# Designing a minibinder for sigma-70, one variant at a time

Our target was the RNA polymerase sigma-70 factor from Echinicola.

Target sequence: MANSRSSDTELLELMASHNDQRAFNTIFDYYWDELYHLAIVKTSCPDLAQDLAHEVFINLWKYRKTIKVKATFSAYLATMLKYGFFRHLAKQDKESVKGDFLAEPYHEEHGFSIMEFNELYDKISQIKSSLPPRCKAIFEMNSFQQMSVEEIATNFKISSSTVRNQLARAREVFKEQLTEDVSLITLLAIFFH

Starting minibinder: GERERQARAFMERWVRFIRRVARETGDPELVQEALDAATIIYQAYFPEFPPDTAEQWLADVRQ

Computed backbone of the complex, before any changes:
């Protein structure tokens, strides 16, 4: 049953829950060659490929506590590489207009990355799934199906006041949960300042 | 007031992000996920204003 050496799942847990740098180094050693080869295929440039693959591992450590691997870990890392490559292309487009645009660098640290958005969206999905079934249904009808409070009340044969209370509860749960996650607070600060 | 300014700034920043996602990825599912997230966060942080629909935001983004 447990024919285990340190598996990807075990290494990720050690890295996220215990800030275990040895687990991170093991992951780096396992996957570096695969990621570098994928980056070479995409870029045809060894220096850029090295930078992109290195950035994947930097971001892996930085966001280690919020990582969700839905498929294989190899597929997750390849997705991070893809988004890093797209980020590079967007920066290069601005720089390629003139050679002196290097003096006005694109400030990625001020922008919201697609990877950071994926982490935020996964958290929102977890929060939505934690809502009681009726509360979730009412929230989705109002927020995404554009049903009015009165239409929802008629649909469920309840008062409009009850619908409003359920919506307020759902929105408060989102506000509480989004503000309790330190990494999400940092990301959302971009949108409120 | 101040809350209205914050809500407008939030919307403007999310519109810019959504346009960037559409341009850089061409992925309509990711764009829809970004619209959904913006709606949820807006409603959580600005409950005193009527929630704008994703359709209204899409019209603004497509301008």
């Amino acid at each position: 049953m447990a024919n285990s050496r340190s598996s990807d799942t075990e290494l990720l847990e050690l890295m996220a829950s215990h800030n275990d740098q040895r687990a991170f180094n093991t992951i780096f050693d396992y996957y570096w060659d695969e990621l570098y080869h994928l980056a070479i295929v995409k870029t045809s440039c060894p220096d850029l490929a090295q930078d992109l693959a290195h950035e994947v591992f930097i971001n892996l450590w930085k966001y280690r506590k919020t990582i969700k691997v839905k498929a294989t870990f190899s597929a997750y890392l390849a997705t991070m590489l893809k988004y890093g490559f797209f980020r590079h292309l967007a920066k290069q487009d601005k720089e390629s207009v003139k050679g002196d645009f290097l003096a006005e660098p694109y400030h990625e640290e001020h922008g919201f990355s697609i990877m950071e958005f994926n982490e935020l969206y996964d958290k929102i999905s977890q929060i939505k799934s934690s809502l009681p079934p009726r509360c979730k249904a009412i929230f989705e009808m109002n927020s995404f199906q554009q049903m009015s409070v009165e239409e929802i009340a008629t649909n469920f044969k309840i008062s409009s006041s009850t619908v409003r209370n359920q919506l307020a509860r759902a929105r408060e749960v989102f506000k509480e949960q989004l503000t309790e996650d330190v990494s999400l607070i940092t990301l959302l600060a971009i949108f409120f300042h | 007031g101040e809350r209205e300014r914050q809500a407008r700034a939030f919307m403007e920043r999310w519109v810019r992000f959504i346009r960037r996602v559409a341009r850089e990825t061409g992925d309509p599912e990711l764009v829809q996920e970004a619209l959904d997230a913006a709606t949820i966060i807006y409603q959580a942080y600005f409950p005193e204003f009527p929630p704008d629909t994703a359709e209204q935001w899409l019209a603004d983004v497509r301008q």

The structures and binding effects here were all predicted by a model, so experiments might tell a different story.

## Variant 1

Let's begin with F10M/E24D/L30Y/E33A, which was predicted to diminish binding relative to the starting design. The binder's Phe10 had rested against the target's Phe191 and Phe192, whereas methionine reached only Phe191. Ala33 likewise kept target Tyr121 but gave up Phe117. Tyr30 added a hydrogen bond to target Asn118, Asp24 made no lasting contact, and the binder moved. Thinner coverage of the target's aromatic rings was a plausible cost, though no single substitution could be blamed.

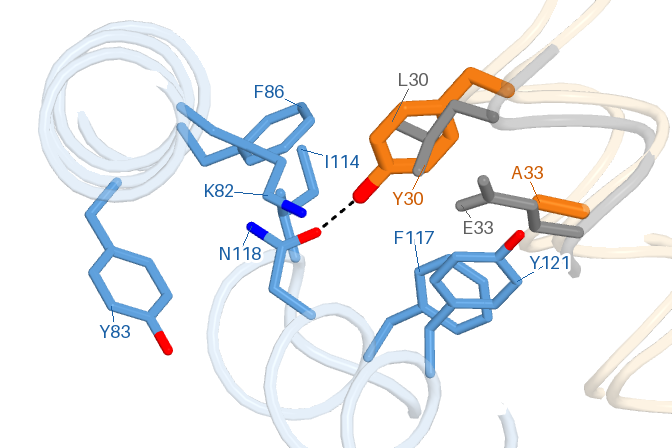
L30Y/E33A near target Phe117, Asn118 and Tyr121, with old side chains in gray, new ones in orange and target residues in blue. Dashes in these pictures mark polar contacts in a single prediction; the text counts only contacts that most of the models share.

## Variant 2

E24W, in the binder's first helix, was predicted to diminish binding sharply. Glu24 had only grazed the target's Ile114, yet with tryptophan there the binder could no longer be placed reliably. Perhaps this edge of the interface lacked room for so large a ring.

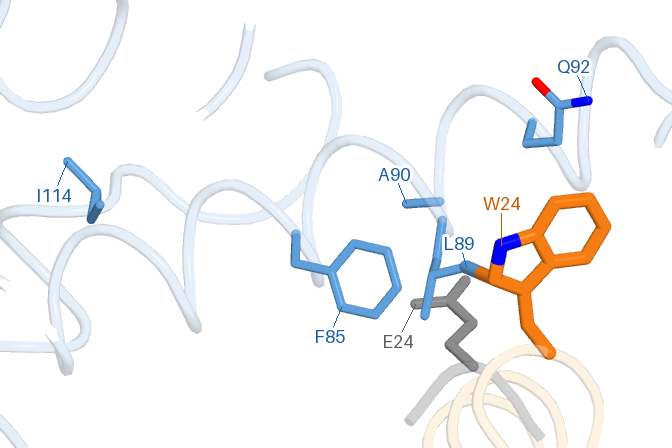
E24W, shown with target Phe85, Leu89, Gln92 and Ile114.

## Variant 3

Next came W14V/T25V/I40M/Q43Y, and predicted binding fell steeply. Consider what was replaced. The binder's Trp14 had lain against target Phe117, Leu120 and Phe191, and its Ile40 among target Ile124, Phe139, Phe144 and Phe174. Gln43 had hydrogen-bonded to target Ser143, while Thr25 was peripheral. No trustworthy arrangement emerged, possibly because two hydrophobic patches were disturbed at once.

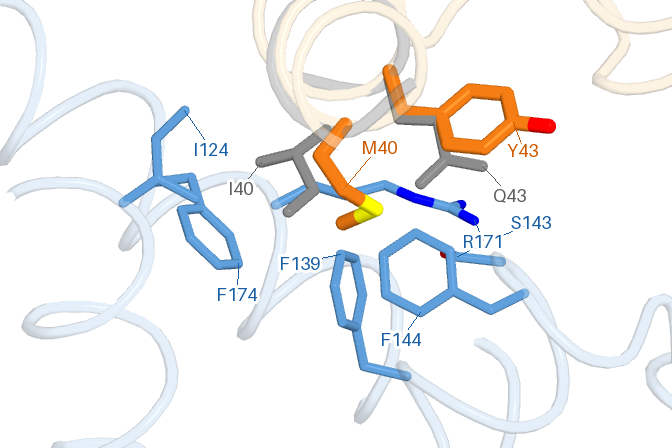
I40M/Q43Y laid onto the earlier design's pose, with target Ile124, Phe139, Ser143, Phe144, Arg171 and Phe174.

## Variant 4

A single substitution in the second helix, E33Y, was predicted to diminish binding greatly. The binder's Glu33 had leaned on the target's Phe117 and Tyr121, so you might think another aromatic ring would suit them. But the model found no convincing way to seat this variant, which suggested that tyrosine was too bulky here.

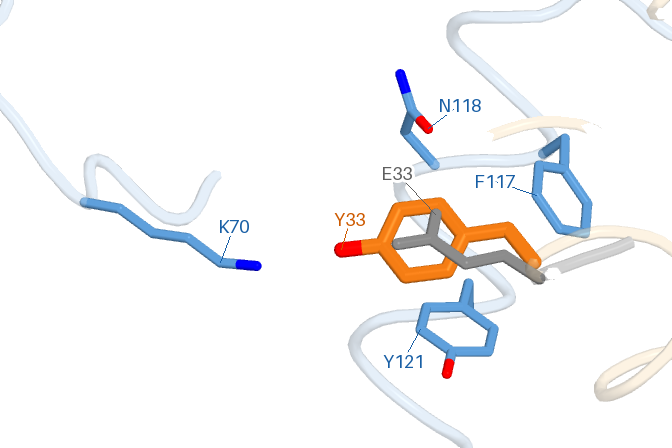
E33Y beside target Lys70, Phe117, Asn118 and Tyr121.

## Variant 5

What about L30Y alone? It was predicted to diminish binding. Like the leucine before it, the binder's Tyr30 touched target Phe117, and it also reached Lys82 and Phe86 and hydrogen-bonded to Asn118. However, the binder's Glu33, one helical turn away, lost its hold on that Phe117. The added contacts may not have repaid the disturbance to existing packing.

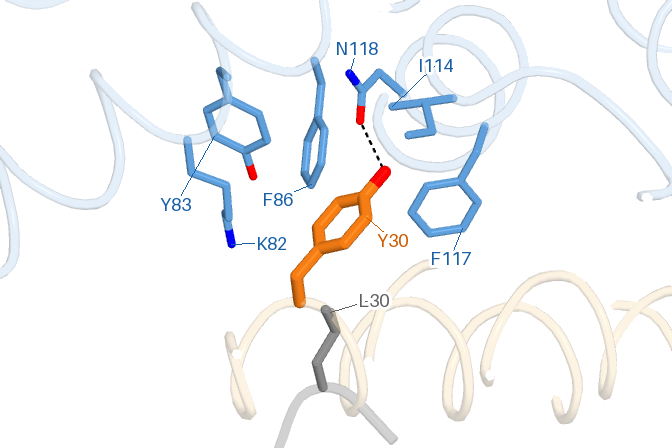
L30Y among target Lys82, Phe86, Phe117 and Asn118.

## Variant 6

R13I/E33V/D36V/I41F was predicted to diminish binding severely. The binder's Arg13 had hydrogen-bonded to the target backbone at Ile190, Phe191 and His193, something an isoleucine side chain cannot do. The other substitutions put two valines, which are poor helix formers, into the second helix, and a larger ring where Ile41 had met target Leu120, Ile124 and Leu188. With no dependable complex to inspect, any of these could have contributed.

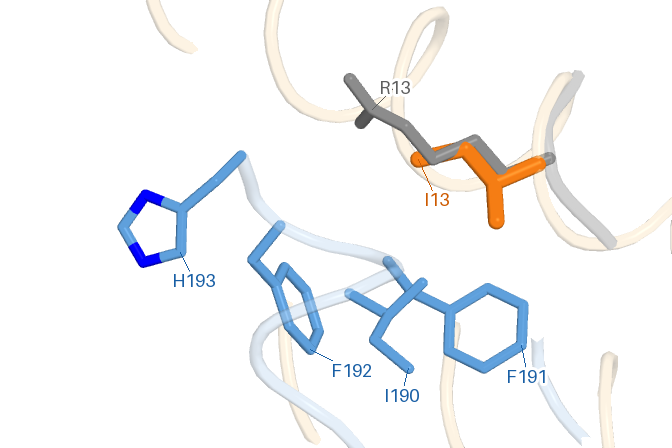
R13I laid onto the earlier design's pose, with target Ile190, Phe191, Phe192 and His193.

## Variant 7

D52V, in the loop before the binder's third helix, was predicted to boost binding. Neither aspartate nor valine made consistent contact with the target, so direct contacts did not explain the gain. The binder did settle differently: its Gln43 gained a hydrogen bond to target Arg171, its Pro51 met that same arginine, and its Ile41 left target Leu120. The effect may have come through the loop's shape. This variant replaced the starting design as the current lead.

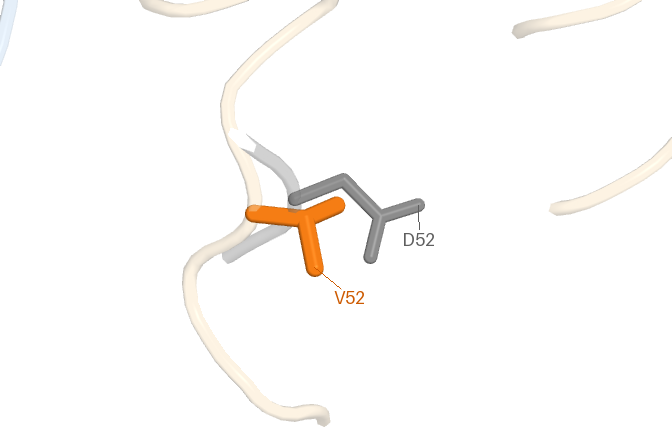
D52V, with the old binder laid onto the new pose and no target residue near enough to draw.

## Variant 8

On that background, E55Q left predicted binding essentially unchanged. The binder's Glu55, in the third helix, only brushed target Lys82 and Gln146, and glutamine found no regular partner. A few contacts slipped elsewhere, but the charge here seemed to matter little. The current lead kept its glutamate.

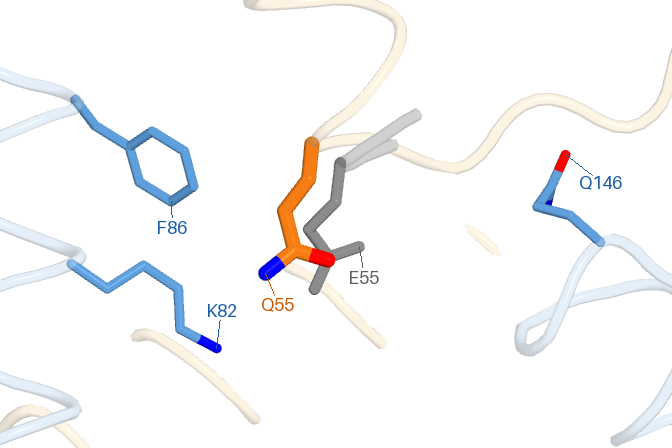
E55Q with target Lys82, Phe86 and Gln146.

## Variant 9

With A44Y, binding was predicted to diminish drastically. The binder's Ala44, near the end of the second helix, had tucked its methyl group against target Phe174 and Lys175. With tyrosine, the binder's placement became uncertain. The likeliest reading was that a long, rigid aromatic side chain overfilled the space.

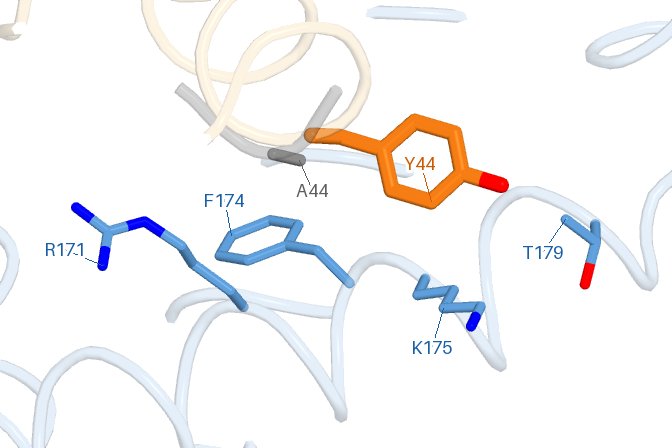
A44Y near target Arg171, Phe174, Lys175 and Thr179.

## Variant 10

I40L exchanged one isomer for another and was predicted to diminish binding. Both side chains touched the target's Phe139, Phe144 and Phe174, but the binder repositioned, separating its Arg19 from target Ala90 and its Pro51 from target Arg171. This aromatic cluster appeared sensitive to where a side chain branched, even at constant size.

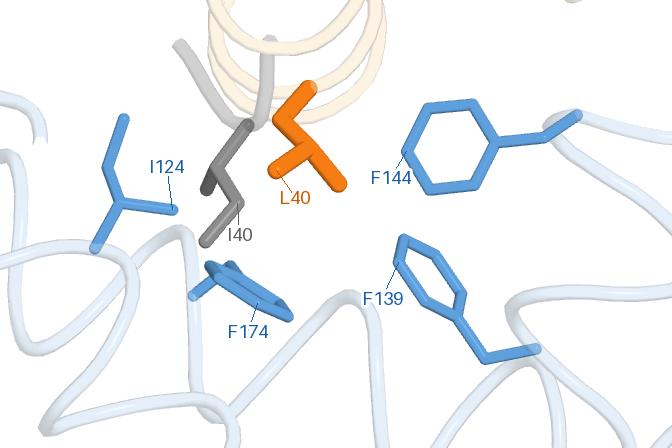
I40L among target Ile124, Phe139, Phe144 and Phe174.

## Variant 11

Back at binder position 33, E33Q was predicted to boost binding. Glutamine kept the contacts with target Phe117 and Tyr121, while giving up a salt bridge to target Lys70. As the binder adjusted, several contacts changed, and its Tyr45 gained a hydrogen bond to target Thr179. Why would losing a salt bridge help? A neutral amide of similar size may be easier to shield from water against aromatic rings than a carboxylate. Gln33 joined Val52 in the current lead.

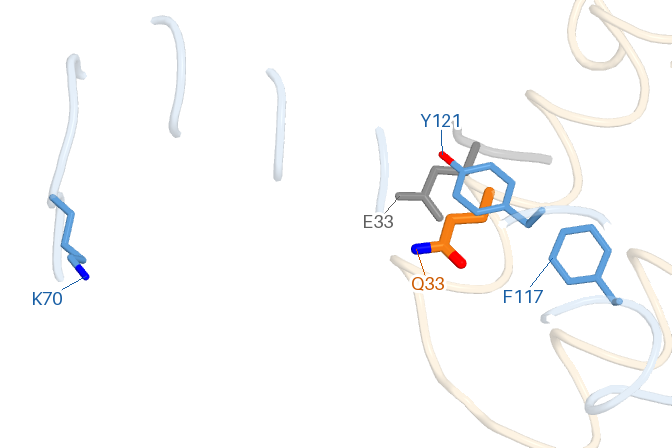
E33Q beside target Lys70, Phe117 and Tyr121.

## Variant 12

Q43A was predicted to diminish binding. The binder's Gln43 had hydrogen-bonded to the target's Ser143, including its backbone, and to Arg171. Alanine touched target Phe139 instead and bonded to Arg171 only through its own backbone. The binder also moved, breaking the bond from its Tyr45 to target Thr179. The new packing apparently fell short of replacing those polar links.

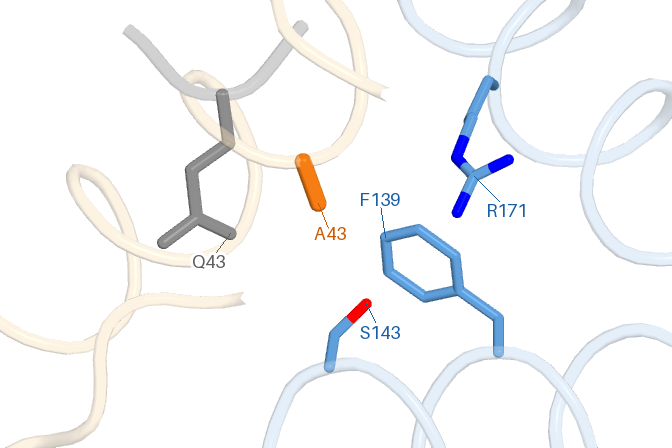
Q43A with target Phe139, Ser143 and Arg171.

## Variant 13

Around the end of the first helix, R19Y/R20N/R23K/G26I was predicted to diminish binding substantially. Three binder arginines had reached the target: Arg19 hydrogen-bonded to Gln92, Arg20 to the backbone of Phe112, and Arg23 paired with Asp93. None of their replacements held a contact, and Ile26 was no more engaged than glycine had been. The binder's Phe17 also came away from target Phe117. Losing the arginines' reach probably mattered, although replacing a loop glycine could also have strained the turn.

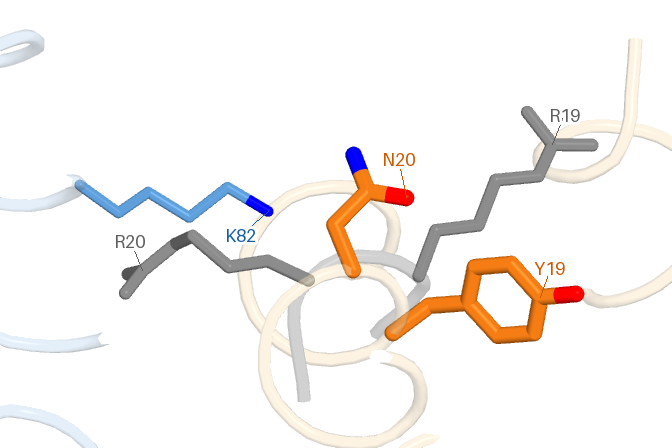
R19Y/R20N with target Lys82, the old binder laid onto the new pose.

## Variant 14

The prediction for Q32R was diminished binding. The binder's Gln32 had lain alongside target Lys82, whereas arginine merely skimmed target Tyr121 in a rearranged complex. Nearby, the binder's Pro28 and Val31 lost target Tyr83 and Phe86. Repulsion between the new positive charge and that lysine was one possible cause.

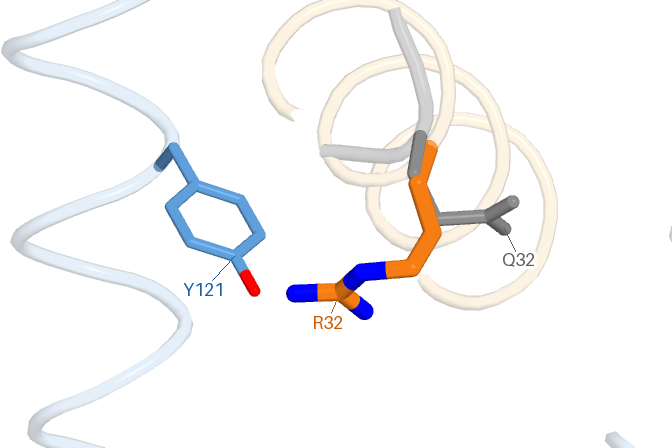
Q32R with target Tyr121, the old binder laid onto the new pose.

## Variant 15

I18K/Q32G/D36E/Y45F was predicted to diminish binding by a wide margin. Locally, some changes looked attractive. The binder's Glu36 added a salt bridge to target Lys128 and a hydrogen bond to Tyr121, and its Phe45 traded a hydrogen bond to target Thr179 for broader packing that included Leu178 and Leu188. But Lys18 lost a faint contact with target Leu89, and Gly32 lost target Lys82. A glycine within a helix, or a charge replacing isoleucine, may have destabilized the binder itself.

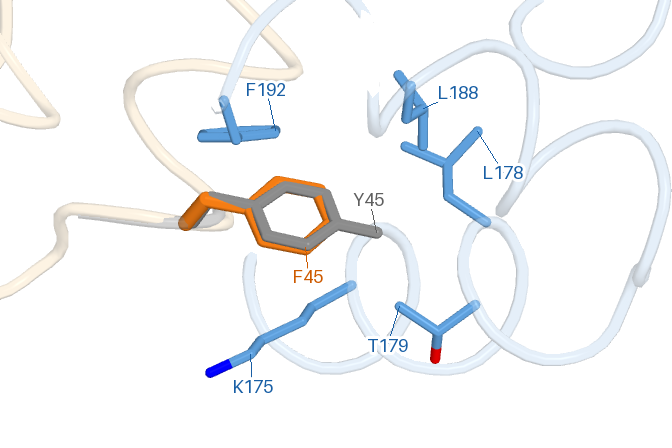
Y45F with target Lys175, Leu178, Thr179, Leu188 and Phe192, the old binder laid onto the new pose.

## Variant 16

Together, I41L/Q43A/A44V/A54P were predicted to boost binding. Where the binder's Ala44 had touched just target Arg171, valine also reached Phe139, Phe174 and Lys175. Pro54, at the start of the third helix, brought a previously idle position against target Phe144. Leu41 retained target Ile124 and Leu188, while Ala43 gave up hydrogen bonds and met target Phe139. In the adjusted complex, the binder's Arg20 gained a salt bridge to target Glu109.

Remember that Q43A alone had been unfavorable. Fuller hydrophobic packing may have outweighed that cost or changed what suited the position, but no substitution could take individual credit. All four entered the current lead.

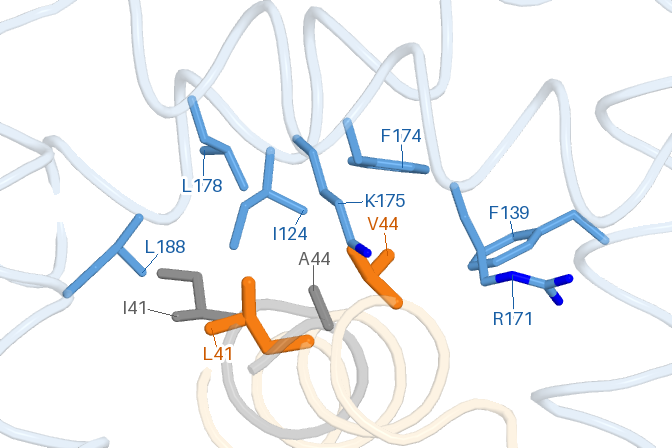
I41L/A44V among target Ile124, Phe139, Arg171, Phe174, Lys175 and Leu188.

## Variant 17

W14F/Q33E/T53Y/Q56R was predicted to diminish binding. The binder's Phe14 preserved tryptophan's contacts with target Phe117 and Phe191, and Tyr53 extended from target Gln146 to Ser143 and Phe144. However, Glu33 lost target Phe117, and Arg56 lost glutamine's hydrogen bond to target Gln146. The salt bridge from binder Arg20 also disappeared. The result fitted the earlier preference for glutamine at position 33, without isolating it.

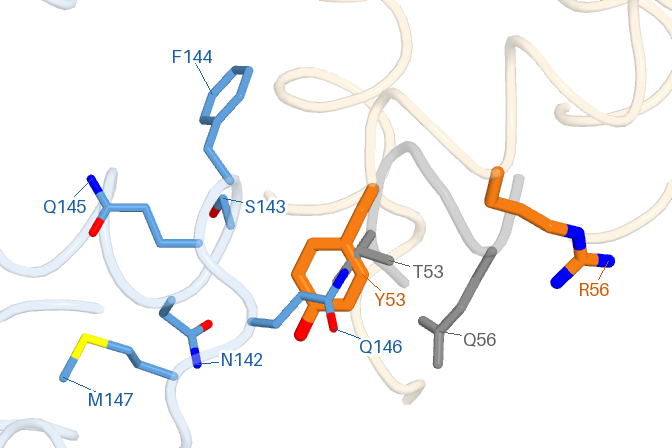
T53Y/Q56R near target Ser143, Phe144 and Gln146.

## What the predictions favored

The best design overall was variant 16, carrying E33Q/I41L/Q43A/A44V/D52V/A54P. It was predicted to bind far better than the start, with a confidently modelled interface.

Final sequence: GERERQARAFMERWVRFIRRVARETGDPELVQQALDAATILYAVYFPEFPPVTPEQWLADVRQ

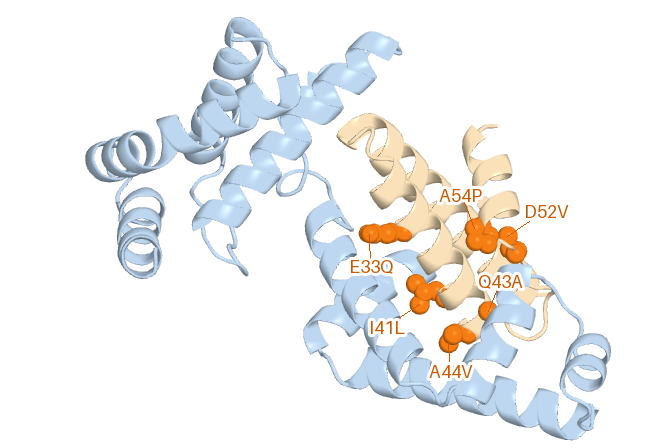
The final complex, with the target in pale blue, the binder in pale orange and side chains that differ from the start as orange spheres.

So what did this target want? The predictions favored a closely fitted hydrophobic face. The binder's aromatic Phe10, Trp14 and Phe17 covered target Phe112, Phe117, Phe191 and Phe192, with its Tyr45 and Phe46 also meeting Phe192. Its aliphatic Ile40, Leu41 and Val44, alongside Pro54, covered the patch around target Ile124, Phe139, Phe144 and Phe174. Isoleucine was preferred to leucine at binder position 40, glutamine to glutamate at 33, and valine to aspartate in the loop at 52. Around the rim, the binder's Arg13 and Arg20 supplied long hydrogen-bond donors for the target backbone, and its Gln56 engaged target Gln146.

The predictions argued against large aromatics at binder positions 24, 30, 33 and 44, arginine at 32, and trimming Gln43 on its own. Above all, they favored side chains that fitted the available space, since extra contacts alone did not reliably improve modelled binding.